Side-chain swaps in a minibinder against a bS18 acetyltransferase

The target is [ribosomal protein bS18]-alanine N-acetyltransferase from Oscillospiraceae, possibly a single domain of it. Its site consists mostly of strands and loops, mixing charged side chains with greasy and aromatic ones. All structures and outcomes here come from computation, and none has been measured.

Target sequence: MNIRPMLESDVEAVFLLEQECFPDPWSRKSIRDTLQEECSCMLVAEDNGVLCGYLNSTYLFEELNLNRIAVSPNFRRRQAGVSLLRALFAFCGEHGLTRLMLEVRESNLPARRLYESLGFVTLGERKNFYQNPPETGVIMEKILEESL

Starting binder, 94 residues: GLDAEEERRERFRERKRELLEDMYEEVREKVDRYRSFFSDEDFEEILEEASEIVKENVDSADSEESAGKVYRKIMRQVRKLLLEYYRKAREERR

Predicted structure:
């Protein structure tokens, strides 16, 4: 498993992964535009030369929003997800980002347990945040401090 | 029937009103967090533009869009707005 920055040459593979993982995938344009934005962190996970996961985040000042994280259904999702998130934490440390934010479906207990094991805590809830089906969204935060 | 269809439209309008209120609150909190980075004049402009972003995105949302999707569209645009004003402030001090 190798985690690295996303490159322009990855856009097509990431788009295919989005289509595989979500009923409402990001477009090629949205993926490319975010990759080219100032203050973005886009990471990919590779297994034996095959792109098997990615994450999509943007930041402002000290705060980072994890916009999307996806792992191919045919791979070991927990390993790739953890590896991607740990690489993101390292990026945050290097860039002075001390506050990581995300949203997740209330019913997605595997993801919530994963985020909790990685130091995220629940900040609040937003009723009807998700649709198809309607569902409460849970807002989670991880606070990072630089090591000495 | 027609009564069922009218009830559906009324519930949709009520959802939009609630969404608008929620989004104004969320955006105000976000923008207020960064108040100290901007002049009084720039901050007033940011608040006005951010309110327009909220209204435009809520008004254009259809009945199938989730509150979360609308929220993310708004916050992406608000982030870009804040970055734009921050860059301008830095360039003017150059």
């Amino acid at each position: 498993m190798n985690i690295r920055p996303m490159l322009e040459s990855d856009v097509e593979a990431v788009f295919l992964l989005e289509q595989e993982c979500f009923p409402d995938p990001w477009s090629r344009k949205s993926i490319r535009d975010t990759l080219q934005e100032e203050c973005s962190c886009m990471l990919v996970a590779e297994d034996n030369g095959v792109l098997c996961g990615y994450l999509n985040s943007t930041y402002l000042f000290e705060e980072l929003n994890l916009n999307r994280i996806a792992v191919s259904p045919n791979f070991r999702r927990r390993q790739a997800g953890v590896s991607l998130l740990r690489a993101l934490f390292a990026f945050c440390g290097e860039h002075g980002l001390t506050r990581l934010m995300l949203e997740v479906r209330e019913s997605n207990l595997p993801a919530r347990r994963l985020y909790e094991s990685l130091g995220f805590v629940t900040l609040g809830e937003r009723k009807n945040f998700y649709q198809n089906p309607p569902e409460t969204g849970v807002i989670m935060e991880k606070i990072l401090e630089e090591s000495l | 029937g027609l009564d069922a269809e009218e009830e559906r439209r009324e519930r949709f309008r009520e959802r939009k009103r609630e969404l608008l209120e929620d989004m104004y609150e969320e955006v105000r909190e976000k923008v207020d967090r960064y108040r100290s980075f901007f002049s009084d004049e720039d901050f007033e402009e940011i608040l006005e533009e951010a309110s327009e972003i909220v209204k435009e995105n809520v008004d254009s949302a259809d009945s199938e869009e989730s509150a979360g999707k609308v929220y993310r569209k708004i916050m992406r645009q608000v982030r870009k707005l804040l970055l734009e004003y921050y860059r301008k402030a830095r360039e003017e001090r150059r």

The binder meets the site mainly with helices 1 and 3. Every swap is in the binder, and each mutant is made from, and compared with, the best design so far.

1. Y34H and S66I. In helix 1, Y34 lies against target F61 and hydrogen-bonds to target E63. Loop residue S66 bonds to the target's F129 backbone and touches its Y130 and Q131. Predicted engagement of the target persists about unchanged, and neither swap is kept. Both hydrogen bonds go, but H34 still meets target F61 and I66 spreads along target N128 to Q131, so added packing may offset the loss.

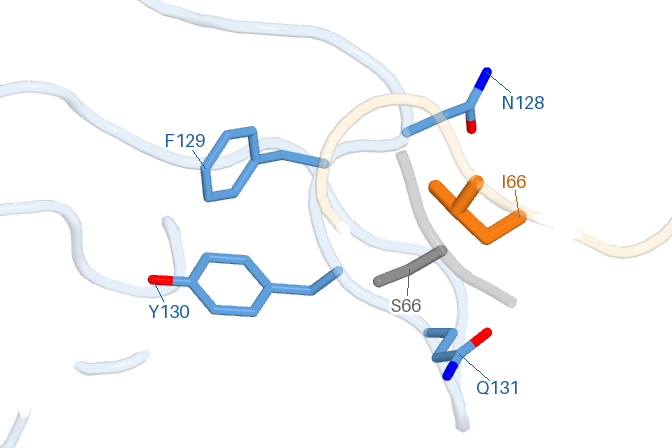
S66I beside target N128, F129, Y130 and Q131, with the old side chain gray, the new one orange and target residues blue. Throughout, dashed lines are the polar contacts of just the one model drawn; the text goes by what most predictions agree on, which may be fewer bonds.

2. K30G and K80P. K30 in helix 1 forms a salt bridge with target E63, and K80 in helix 3 forms one with target E37. The pair yields a binder predicted to grip far less firmly, and is dropped. The mutant cannot be placed reliably on the target. Besides removing charges, glycine and proline both tend to destabilize helices, so either could be responsible.

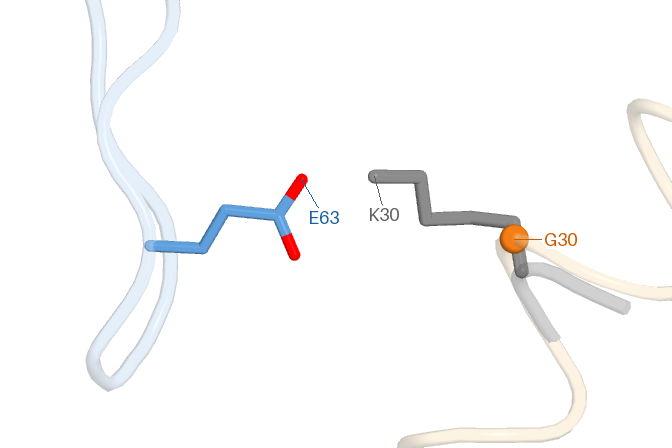
K30G near target E63, with the mutant laid onto the earlier design's pose.

3. R76I, L83F and Y86I. Along helix 3, R76 pairs with target E37, L83 rests against target L60, and Y86 against target F61. Predicted affinity goes down sharply, and the swaps are discarded. No dependable pose emerges. Removing a charge pair while reshaping the greasy contacts may be too disruptive.

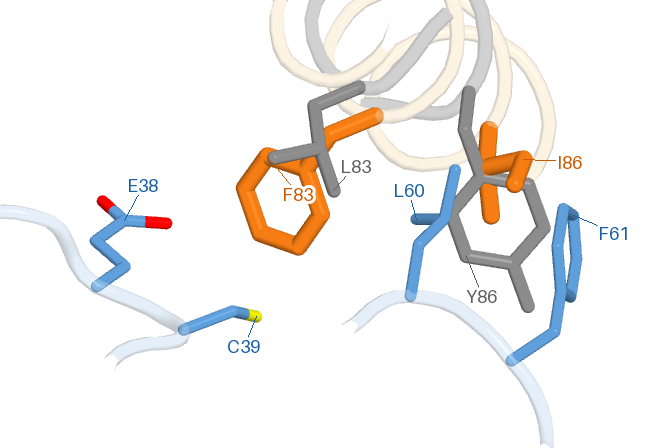
L83F and Y86I with target E38, C39, L60 and F61.

4. S66N and Y71G. S66 holds the target's F129 backbone, while Y71 in helix 3 leans on that residue's ring. Modelled engagement wanes, so the starting design stays. Neither new residue keeps a stable contact, the binder shifts, and its G68 loses a backbone hydrogen bond to target F129. Glycine has no side chain to replace the tyrosine ring, which plausibly loosens this end of the interface.

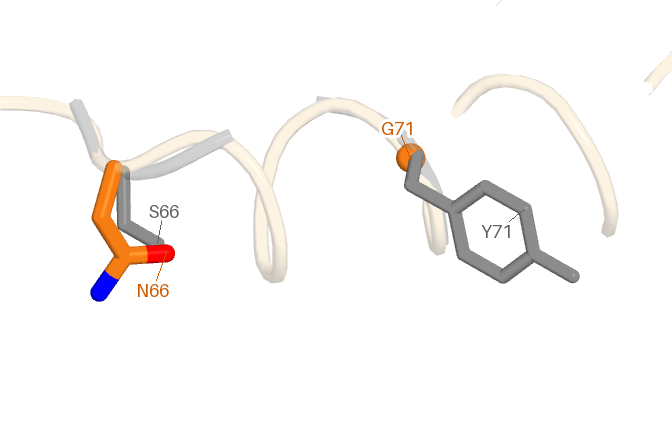
S66N and Y71G, with the old binder laid onto the new pose and no target residue close enough to draw.

5. R33Q and A67E. R33 in helix 1 sits near the like charge of target R99, and A67 in helix 3 only grazes target N128 and F129. The mutant is expected to grip about as firmly, and is not kept. Both new side chains merely brush the target. Removing the apparent repulsion brings no net gain in this pairing, perhaps because both positions are peripheral.

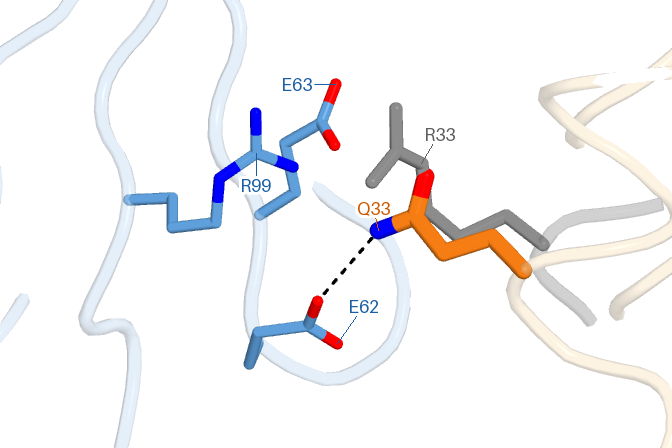
R33Q with target E62, E63 and R99.

6. R33P and R79Y. R33 neighbors target R99. R79 in helix 3 pairs with target E37, touches target T58, and bonds to the target backbone at E38, C39 and Y59. Predicted affinity goes down, and both swaps are dropped. Y79 keeps the bonds to target C39 and Y59 but cannot form the salt bridge, while P33 makes no lasting contact. The lost charge, a proline strain in helix 1, or both could explain the decline.

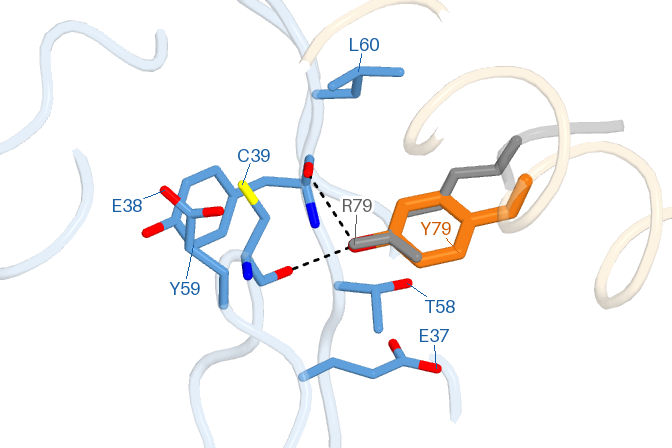
R79Y among target E37, E38, C39, T58, Y59 and L60.

7. F37L and Y71H. F37 in helix 1 touches target F61, and Y71 touches target F129. Computed engagement intensifies greatly, making this the best design so far. L37 retains its contact, while H71 lies against target F129 and R126 and hydrogen-bonds to the latter. Binder Y34 also gains packing and a hydrogen bond with target E62. Histidine seems to offer a ring with a well-placed polar atom, and the smaller leucine may let Y34 settle, but the two effects cannot be separated.

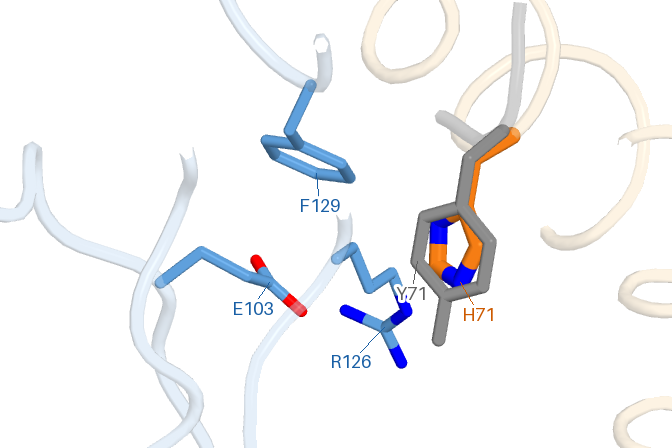
Y71H with target E103, R126 and F129.

8. E26Q, S66R and Y86V. E26 in helix 1 forms a salt bridge with target R126, S66 bonds to the target's F129 backbone, and Y86 covers target F61. The resulting binder is predicted to grip far less firmly, and is set aside. Q26 makes only a hydrogen bond to target R126, V86 offers target F61 a smaller surface, and binder Y34 leaves target E62. R66 trades its bond to the backbone for a salt bridge with target D24, which apparently cannot compensate.

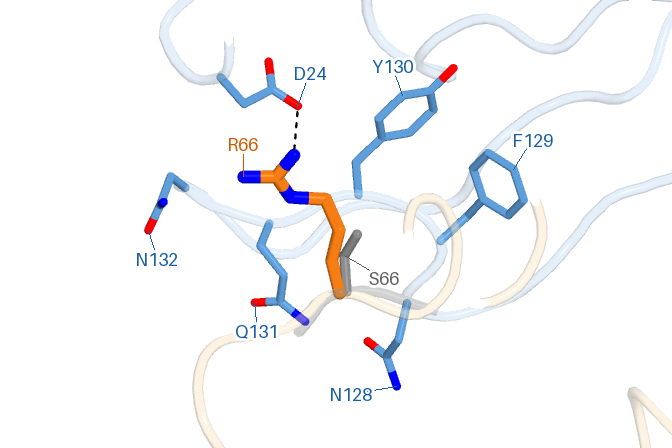
S66R with target D24 and the stretch from N128 to N132.

9. Y34M, S66P and Y86E. Y34 touches target F61 and bonds to target E62, S66 grips the target's F129 backbone, and Y86 meets target F61. Predicted affinity falls, and nothing is carried forward. M34 reaches target L60 and F61 but loses the hydrogen bond, and P66 touches only target Q131. E86 puts a charge against the target's F61 ring, probably a poor match.

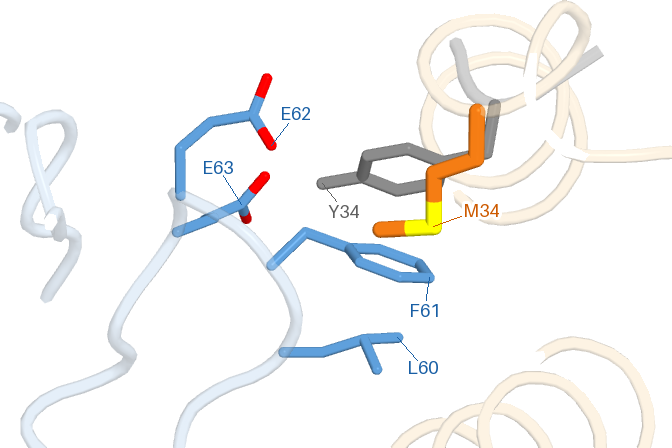
Y34M with target L60, F61, E62 and E63.

10. E26V and K30E. These helix 1 residues pair with target R126 and E63, respectively. Modelled engagement wanes steeply, and the mutant is dropped. V26 touches target R126 without balancing its charge, and E30 places acid beside acid. Binder R79 switches from target E37 to target E63. Broken charge complementarity is the likely cause.

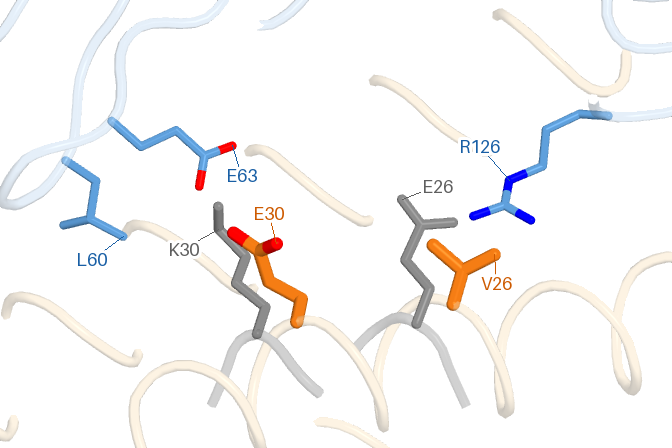
K30E and E26V with target L60, E63 and R126.

11. L82F and Y86L. In helix 3, L82 rests against target L60 and Y86 against target F61. The pair gives a weaker predicted grip and is not kept. F82 touches both target residues and L86 still reaches target F61, so the contacts do not explain the decline.

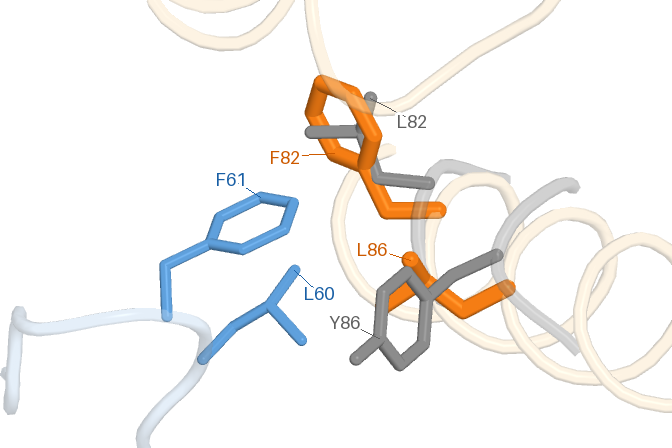
L82F and Y86L against target L60 and F61.

12. E44R, G68A and M75Q. E44 in helix 2 and M75 in helix 3 make no lasting target contact, while G68 bonds backbone to backbone with target F129. Predicted affinity goes up, and all three swaps join the best design so far. A68 keeps that bond and nestles against target F129 and Y130, and binder A67 now packs against F129 too. Alanine's methyl group plausibly fills a gap and steadies the helix, though R44 and Q75, still without steady contacts, could help indirectly.

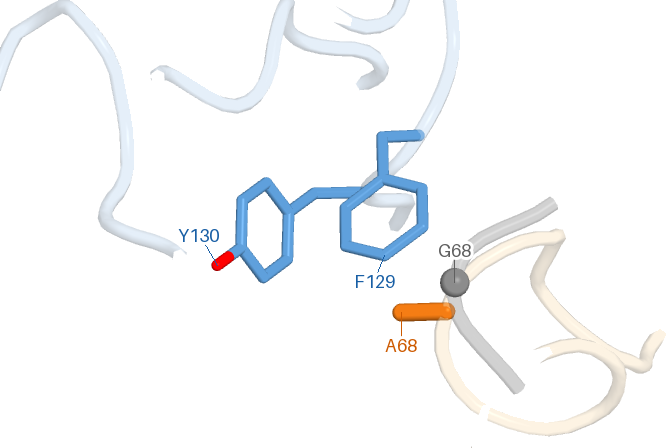
G68A beside target F129 and Y130.

13. K30L and D32N. In helix 1, K30 now only skims target E63, and D32 has no regular partner on the target. Computed engagement wanes, and both swaps are discarded. Neither new residue holds the target, and binder R79 loses target E37 and T58. Even a loosely paired lysine may help beside this acidic surface.

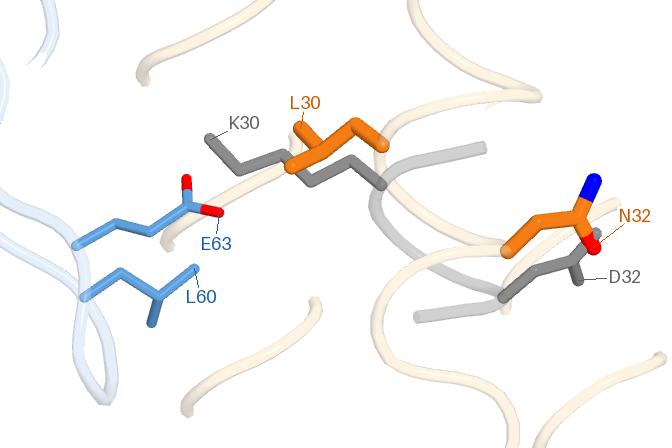
K30L and D32N with target L60 and E63.

14. F38I and H71Y. Loop residue F38 grazes target F61, while H71 bonds to target R126 and touches target F129. The mutant is expected to grip far less firmly, and is dropped. I38 loses touch with the target. The restored tyrosine bonds to target E103 instead of R126, and binder Y34 loses its bond to target E62. This fits a preference for histidine at 71, although F38I may share the blame.

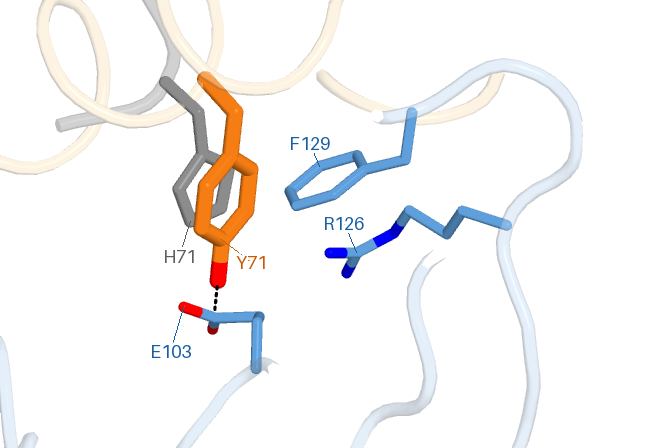
H71Y with target E103, R126 and F129.

15. E26D and L82M. E26 pairs with target R126, and L82 now touches target L60 and F61. Predicted affinity stays about the same, and neither swap is kept. D26 preserves the salt bridge and M82 still meets target L60, suggesting that these positions tolerate similar chemistry.

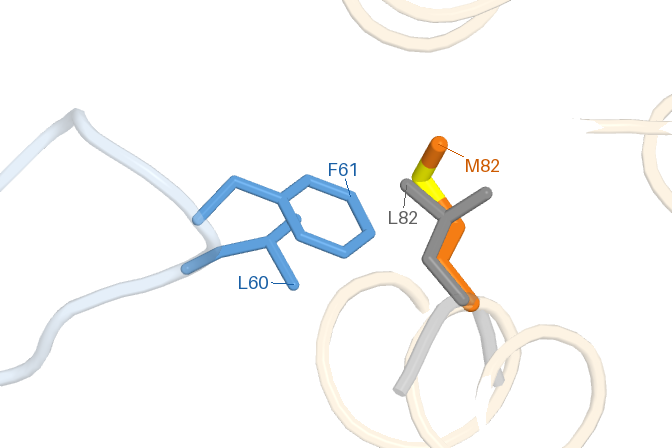
L82M with target L60 and F61.

The overall best is mutant 12, which carries F37L, E44R, G68A, Y71H and M75Q. Its interface is modelled with confidence, and its predicted binding is far better than the starting design's.

Final binder: GLDAEEERRERFRERKRELLEDMYEEVREKVDRYRSLFSDEDFREILEEASEIVKENVDSADSEESAAKVHRKIQRQVRKLLLEYYRKAREERR

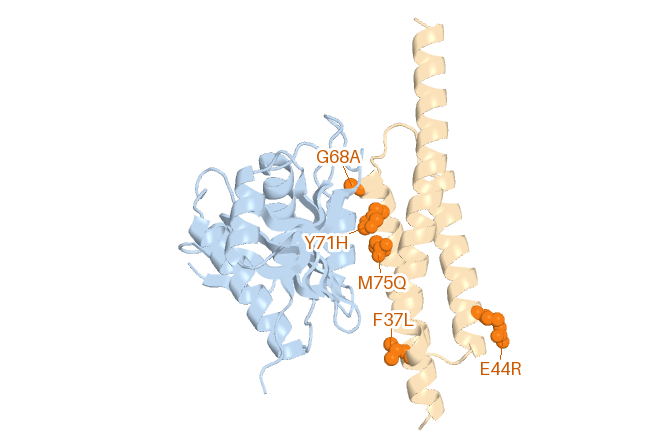
The whole final complex, with the target pale blue, the binder pale orange and side chains that differ from the start as orange spheres.

Since swaps always came in groups, single-position preferences are inferences. Around target L60 and F61, the predictions favor greasy side chains: leucine at binder positions 37, 82 and 83, tyrosine at 86, and a tyrosine at 34 that also bonds to target E62 and E63. At the target's R126 to Y130 stretch, they favor alanine at binder position 68, with its backbone bond intact, and histidine at 71.

The predictions also favor matched charges: an acid at binder position 26 for target R126, lysine at 30 near target E63, and basic residues at 76, 79, 80 and 87 toward target E37 and E38. They disfavor an acid facing target E63, loss of the ring at binder position 71 or 86, and proline or new glycine within the contacting helices.